Shaping a minibinder against S-adenosylmethionine decarboxylase proenzyme

A histidine is the most distinctive residue of this site, a polar ring on a stretch of beta strands otherwise rich in valine and leucine. The target is S-adenosylmethionine decarboxylase proenzyme from Boseongicola aestuarii, possibly just one domain of it, and the binder is an 88-residue miniprotein. Every structure and outcome here comes from a computed prediction, with no assay behind it.

Target sequence: MVDGYDADPARLADLGALEEMLHEIPAQLGMHAISEPLVVEVGPLNPRDPGGISGVVLIAESHIGFHTFPARGFVTIDVYTCQPDLDCDRVTALLKEKFLIGNMDVHLVKRGARYPSEDIYPHQREMSDVS

Starting binder: GLPTVDDFLAAARAKLRREYGVDPDEYEVDVLPEFEFGERIVGSAFLFFRPADGRMFLVLVAITAYDEETGEVEFRAKAAPARAPPHQ

Backbone model:
Amino acid sequence: MVDGYDADPARLADLGALEEMLHEIPAQLGMHAISEPLVVEVGPLNPRDPGGISGVVLIAESHIGFHTFPARGFVTIDVYTCQPDLDCDRVTALLKEKFLIGNMDVHLVKRGARYPSEDIYPHQREMSDVS
Amino acid sequence: GLPTVDDFLAAARAKLRREYGVDPDEYEVDVLPEFEFGERIVGSAFLFFRPADGRMFLVLVAITAYDEETGEVEFRAKAAPARAPPHQ
Repeated sequence: MVDGYDADPARLADLGALEEMLHEIPAQLGMHAISEPLVVEVGPLNPRDPGGISGVVLIAESHIGFHTFPARGFVTIDVYTCQPDLDCDRVTALLKEKFLIGNMDVHLVKRGARYPSEDIYPHQREMSDVS
Repeated sequence: GLPTVDDFLAAARAKLRREYGVDPDEYEVDVLPEFEFGERIVGSAFLFFRPADGRMFLVLVAITAYDEETGEVEFRAKAAPARAPPHQ
């Protein structure tokens, strides 16, 4: 998961550009899209709903989704992949470029290739384990 | 109260029925991302998969109106067919 801050509000509110970038990203990562990208724009509804754009595209064995908050210069991006060898730096650099993000927080979660009947990741408190 | 993922899913099922004329009950569904602002889900995406023939749809649902006084909610949904990958 990627949280992008200080992103350009005009890019985050540009439905056509965001849809076009979802068309471009699979090929730029060397992957094959298995759906057309979908984007939906919503306006601010009340103080608790700042409005923005949601988007998603399916890629073979993966997906990329996002929701933008143009008034806050913020975007949250979900990248799911079964490919543990995917170059995280390449992905984050591409997302930073496409969304015009100033600062990024990257939350990488490692998953096993198979899910047994039990969790394969230990339960840990994130803030207390940071060194 | 606040809309749940099941409310978004109901909108996704309605979109598929209306736009593609399919019976959503023939499909298994996976929730892909859920996008939240505070405690509220503002958007969600779903992958619908029909085991009988492998037909798939991607559906994106976002909230477009929420009346805190009545609890009424409006959604906007978009859907597209998807293809199984060559090896999966």

Below, bare position numbers refer to the binder, and names like H63, the histidine just mentioned, refer to the target unless marked as the binder's. At the start, the binder's first strand lies across H63, H67 and F69, while its second reaches D49 and V56. Its third and fourth strands cover the hydrophobic patch around L38 and V40, and a loop near its C-terminus meets I34. Each variant makes one substitution in the current lead and is compared with that lead.

The first variant, P to E at position 33, is predicted to stabilize the complex. This first-strand proline rests against H63 and D78. Glutamate keeps both contacts, reaches G65 and hydrogen bonds to H63, while the backbone at position 32 also gains a bond to H63. Those bonds, and perhaps relief from proline's backbone constraints, seem to outweigh the like charge of nearby D78. This becomes the current lead.

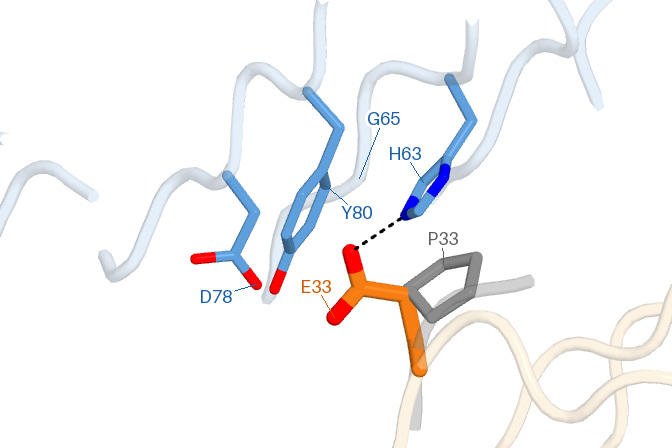
P to E at position 33 near H63, G65 and D78, with the old side chain in gray, the new one in orange and target residues in blue. In every panel, a dashed line is a polar contact in that particular model; the description keeps to bonds found in a majority of the models.

A to I at position 82 comes out behind in the prediction. The loop alanine only grazes I34, S35 and L58, whereas isoleucine packs against I34 and L58. That looks like a good hydrophobic match, so the contacts do not explain the setback. Alanine stays.

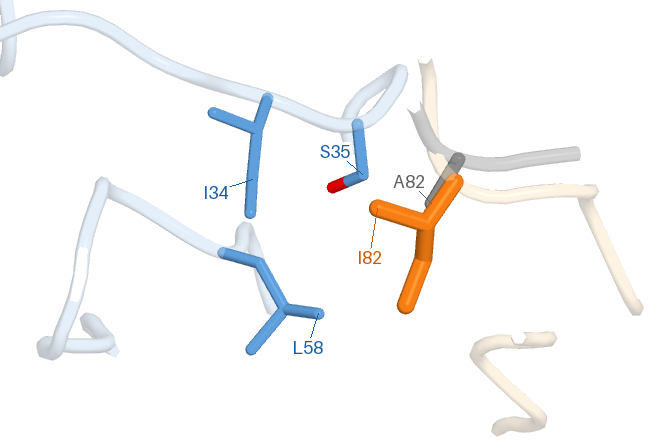
A to I at position 82, with the target's I34, S35 and L58.

E to V at position 28 leaves the prediction essentially unchanged. Neither side chain at this first-strand position holds a lasting contact with the target, and the lead keeps its glutamate.

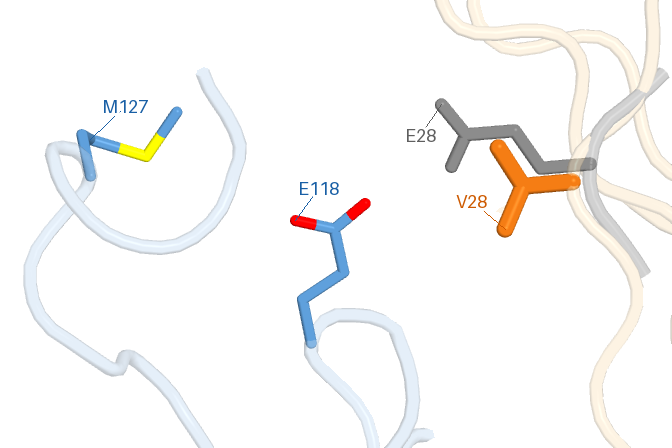
E to V at position 28, with the target's E118 and M127.

D to V at position 30 is also neutral in the prediction. Valine generally suits a strand better than aspartate does, but neither engages the target consistently here, and the substitution is dropped.

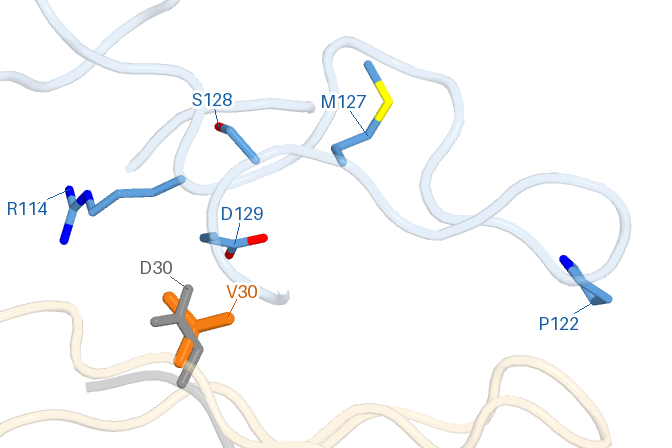
D to V at position 30, with the target's R114, P122 and M127 to D129.

With R to I at position 83, predicted stability stays about level. The loop arginine leans on I34 and shares a backbone-to-backbone hydrogen bond with it. Isoleucine gives up the packing but keeps the bond, which suggests the main chain is what matters. The lead is unchanged.

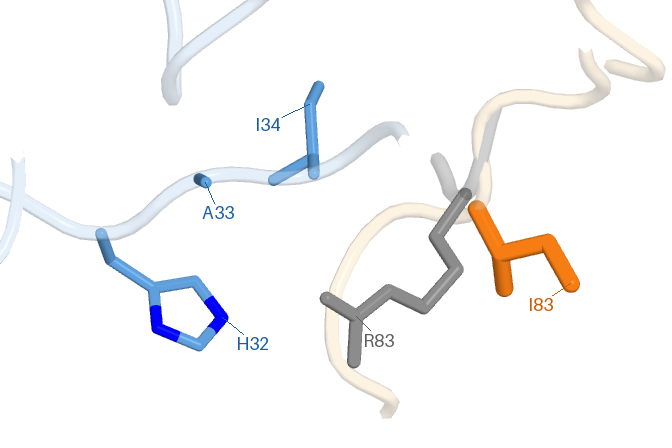
R to I at position 83, with the target's H32, A33 and I34.

F to L at position 35 comes out roughly even in the prediction. The first-strand phenylalanine covers S54, G65, F66 and H67. With leucine the binder shifts, the side chain sits against H67 and F69, and position 33 loses touch with G65. A smaller hydrophobe apparently finds comparable packing, but phenylalanine is retained.

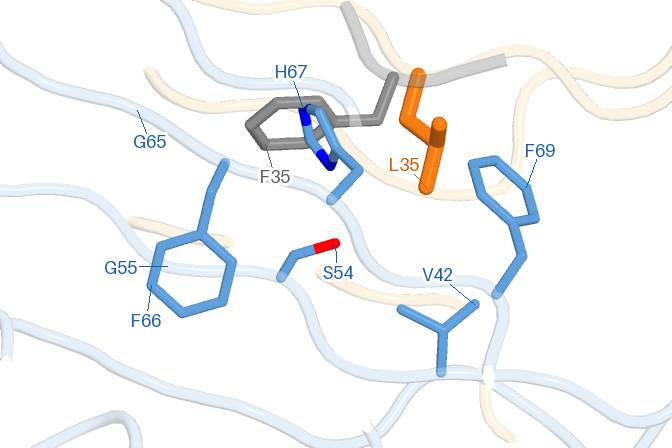
F to L at position 35, with the target's S54, G65, F66, H67 and F69.

F to I at position 49 makes no real difference to the prediction. This second-strand position has no persistent target contact with either residue, so the lead stands.

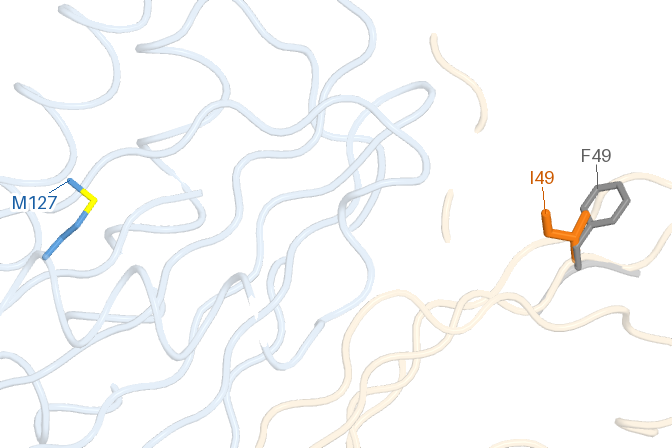
F to I at position 49, with the target's M127.

V to E at position 42 comes out ahead in the prediction. The binder's valine, on the second strand, packs against the target's V42 and H67. Glutamate touches the target's V42 and L45, and position 33 loses its G65 contact. The longer side chain may help by reaching L45, but it also brings a negative charge close to D49, so the contacts leave the gain partly unexplained. The substitution joins the lead.

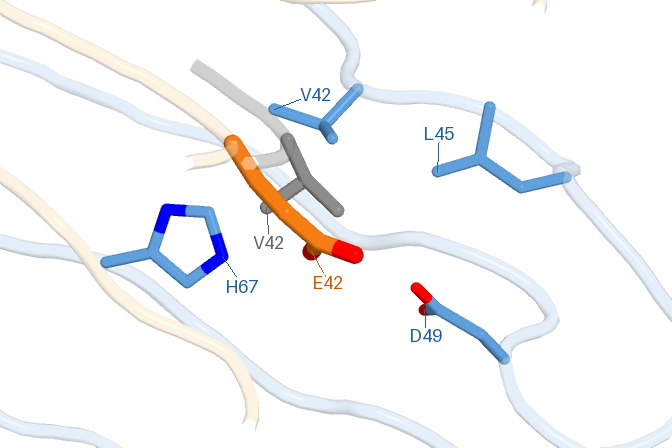
V to E at position 42, with the target's V42, L45, D49 and H67.

E to D at position 28 has no appreciable predicted effect and is not kept. Shortening the acid, like removing it earlier, changes a side chain with no stable hold on the target.

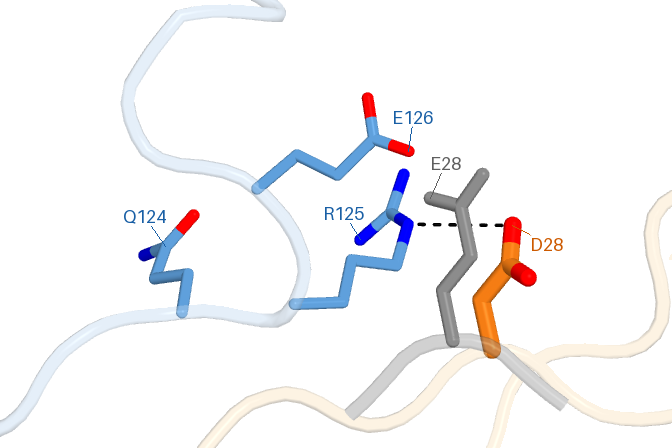
E to D at position 28, with the target's Q124, R125 and E126.

For R to M at position 83, the prediction is again a draw. Methionine, like isoleucine, loses the packing against I34 and preserves the backbone bond. Arginine remains.

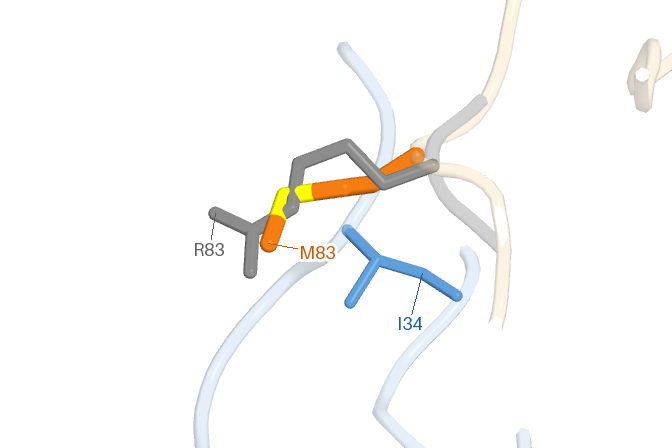
R to M at position 83, with the target's I34.

F to D at position 37 ends up about even with the lead in the prediction. The first-strand phenylalanine lies against D49, F69 and R72. Aspartate still touches F69 and forms a salt bridge with R72, but sits near the like-charged D49. Elsewhere, hydrogen bonds appear from position 42 to H67 and from position 76 to the E41 backbone. The gains may simply offset the repulsion and lost aromatic surface, and the lead keeps phenylalanine.

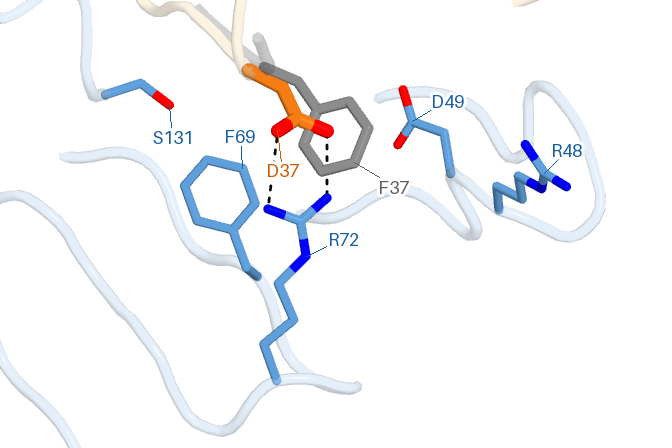
F to D at position 37, with the target's R48, D49, F69 and R72.

G to S at position 43 is predicted to stabilize the complex. The second-strand glycine only brushes S54, while serine hydrogen bonds to it. The binder's F35 trades its S54 contact for T76, and the binder's K78 comes off V40. A short hydroxyl side chain seems well sized to pair with the target's serine, and may also steady the strand. This is the new lead, and in its model the glutamate at position 42 hydrogen bonds to H67.

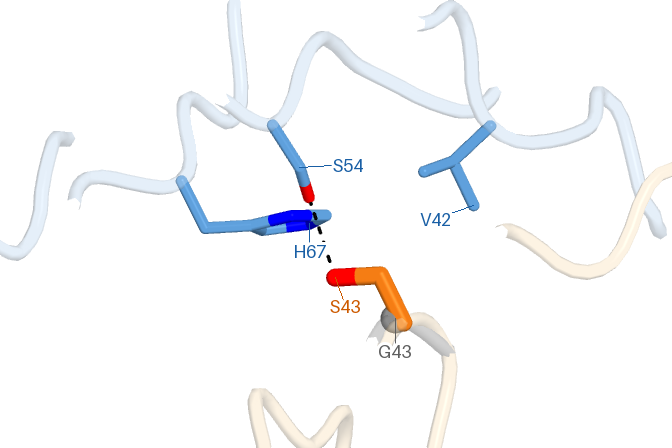
G to S at position 43, with the target's V42, S54 and H67.

S to Q at position 43 falls behind in the prediction. Glutamine touches S54 without hydrogen bonding to it. The binder's Y66 picks up L45, but position 35 loses G65, position 42 loses the target's V42, and position 60 loses S54. The longer side chain probably overshoots its partner and disturbs its neighbors, so serine stays.

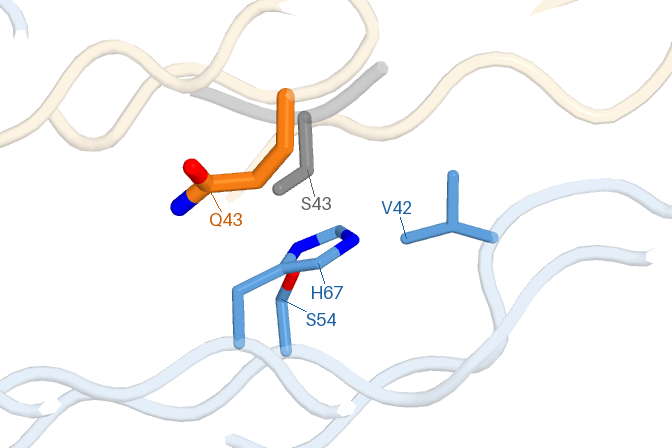
S to Q at position 43, with the target's V42, S54 and H67.

A to Y at position 62 neither helps nor hurts the predicted complex noticeably. Both residues pack from the third strand onto the target's V40 and V42. With tyrosine, position 47 gains L58 and position 78 gains L38 and V40. However, position 60 loses V39 and G55, and position 63 loses a backbone hydrogen bond with G43. The ring seems to fit at the price of an even trade, and is not adopted.

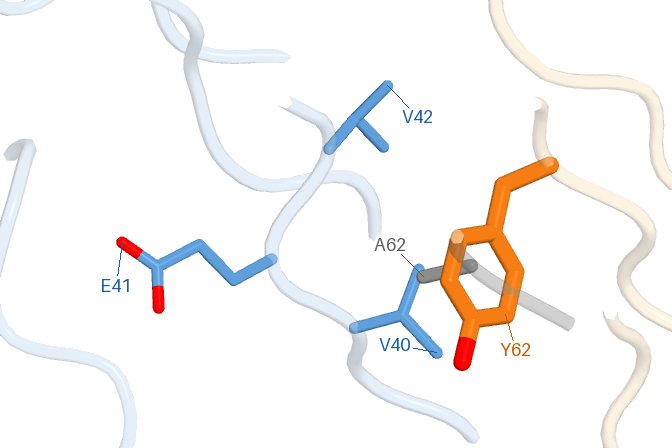
A to Y at position 62, with the target's V40, E41 and V42.

L to F at position 58 is predicted to destabilize the complex. Both side chains reach from the third strand to the target's L38, V56, V57 and L58. With the ring in place, though, position 32 no longer packs on H63 and position 60 slips off V56. The added bulk likely props the surfaces apart, and leucine is kept.

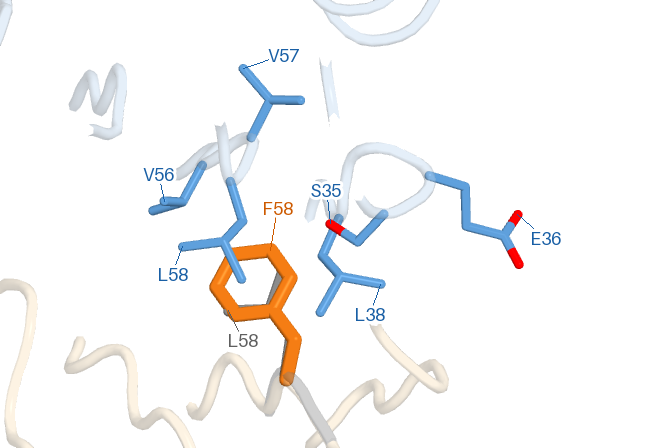
L to F at position 58, with the old binder overlaid on the new pose and the target's L38 and V56 to L58 shown.

L to Y at position 60 comes out far behind in the prediction. This third-strand leucine sits in the middle of the hydrophobic patch, against L38 to V40 and S54 to V56. Tyrosine keeps all of that except V39, and new packing appears elsewhere on F69, V40 and A60. But positions 32 and 33 both lose their packing on H63, and the backbone bond from position 32 goes too. A large, polar-tipped ring here plausibly levers the first strand away from the histidine. The lead keeps leucine.

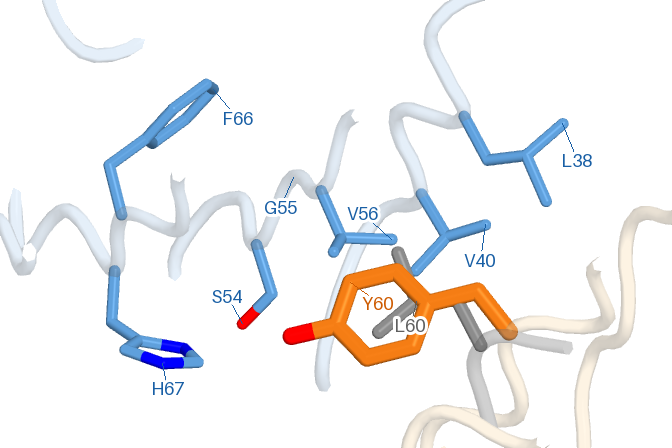
L to Y at position 60, with the target's L38, V40 and S54 to V56.

With E to I at position 42, the complex is predicted to lose stability. Glutamate packs on the target's V42 and bonds to H67, whereas isoleucine finds no lasting contact. The binder shifts and position 35 loses G65. Since valine also trailed glutamate, this spot seems to prefer a flexible polar side chain to a beta-branched hydrophobe, despite D49. Glutamate remains.

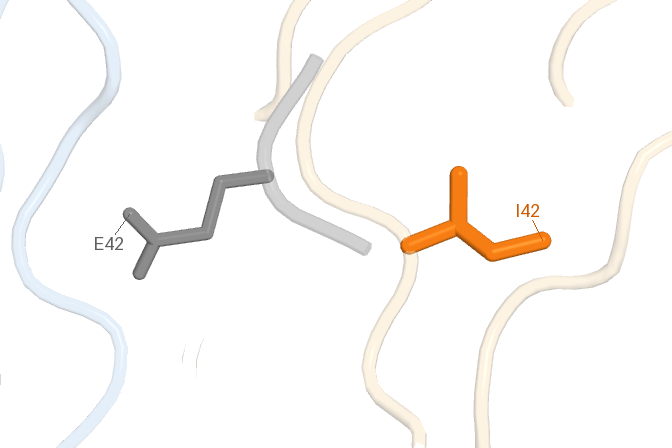
E to I at position 42, with the old binder overlaid on the new pose and no target residue near enough to draw.

A to E at position 45 trails the lead in the prediction. Both residues contact V56 from the second strand. Position 78 regains V40, but position 32 loses its backbone bond to H63. A charged group is probably a poor fit against this nonpolar surface, and alanine is retained.

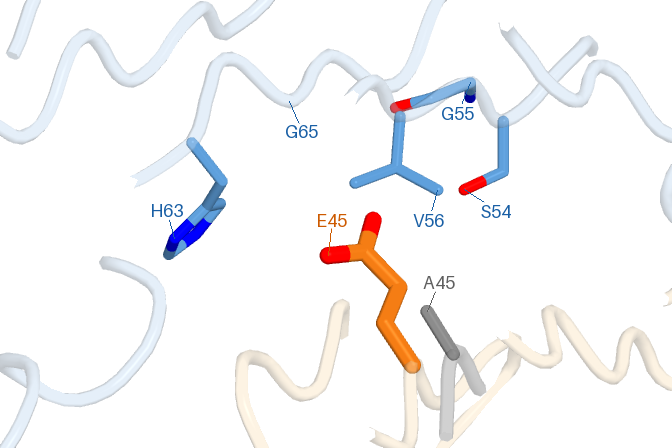
A to E at position 45, with the target's S54 to V56, H63 and G65.

R to S at position 83 leaves predicted stability about where it was. The backbone bond to I34 survives, as it does with isoleucine and methionine, and the lead stays as it is.

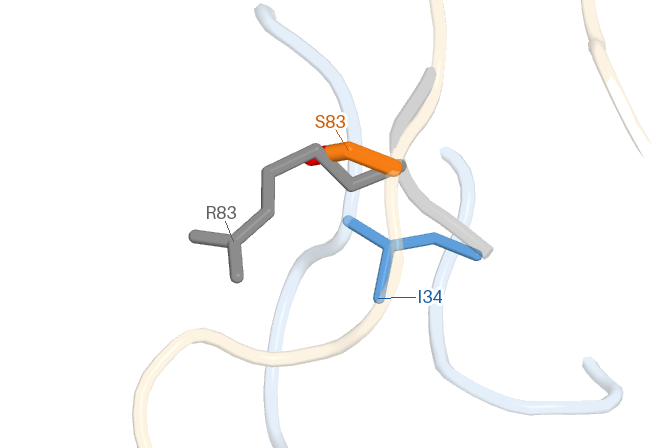
R to S at position 83, with the target's I34.

The best design carries P to E at position 33, V to E at position 42 and G to S at position 43. It comes out far ahead of the starting binder in the prediction, and its interface is modelled with confidence.

Final binder: GLPTVDDFLAAARAKLRREYGVDPDEYEVDVLEEFEFGERIESSAFLFFRPADGRMFLVLVAITAYDEETGEVEFRAKAAPARAPPHQ

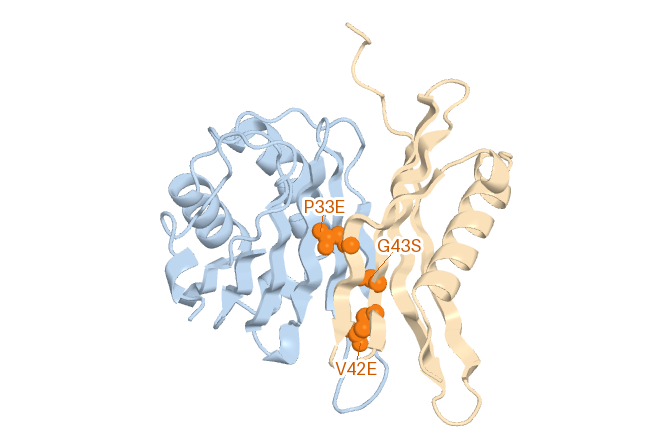
The whole final complex, with the target in pale blue, the binder in pale orange and the side chains that differ from the start as orange spheres.

For this target, the predictions favor a snug hydrophobic center with polar partners beside it. In the center, that means leucines at positions 58 and 60 over L38, V40 and V56, with alanine at 45. The preferred polar partners are glutamate at 33 for H63, glutamate at 42 for H67 and serine at 43 for S54. The hold of positions 32 and 33 on H63 looks worth protecting, since several losing variants weaken it.

The modelled interface also includes a salt bridge from the arginine at 40 to D49, and bonds from positions 76 and 78 to the E41 and V39 backbone, though no variant substitutes those positions. Position 35 accepts phenylalanine or leucine, 37 phenylalanine or aspartate, and 62 alanine or tyrosine. Position 83 appears to contribute through its backbone, and the changes tried at 28, 30 and 49 matter little. The predictions disfavor aromatic rings at 58 and especially 60, glutamate at 45, glutamine at 43, beta-branched hydrophobes at 42 and isoleucine at 82.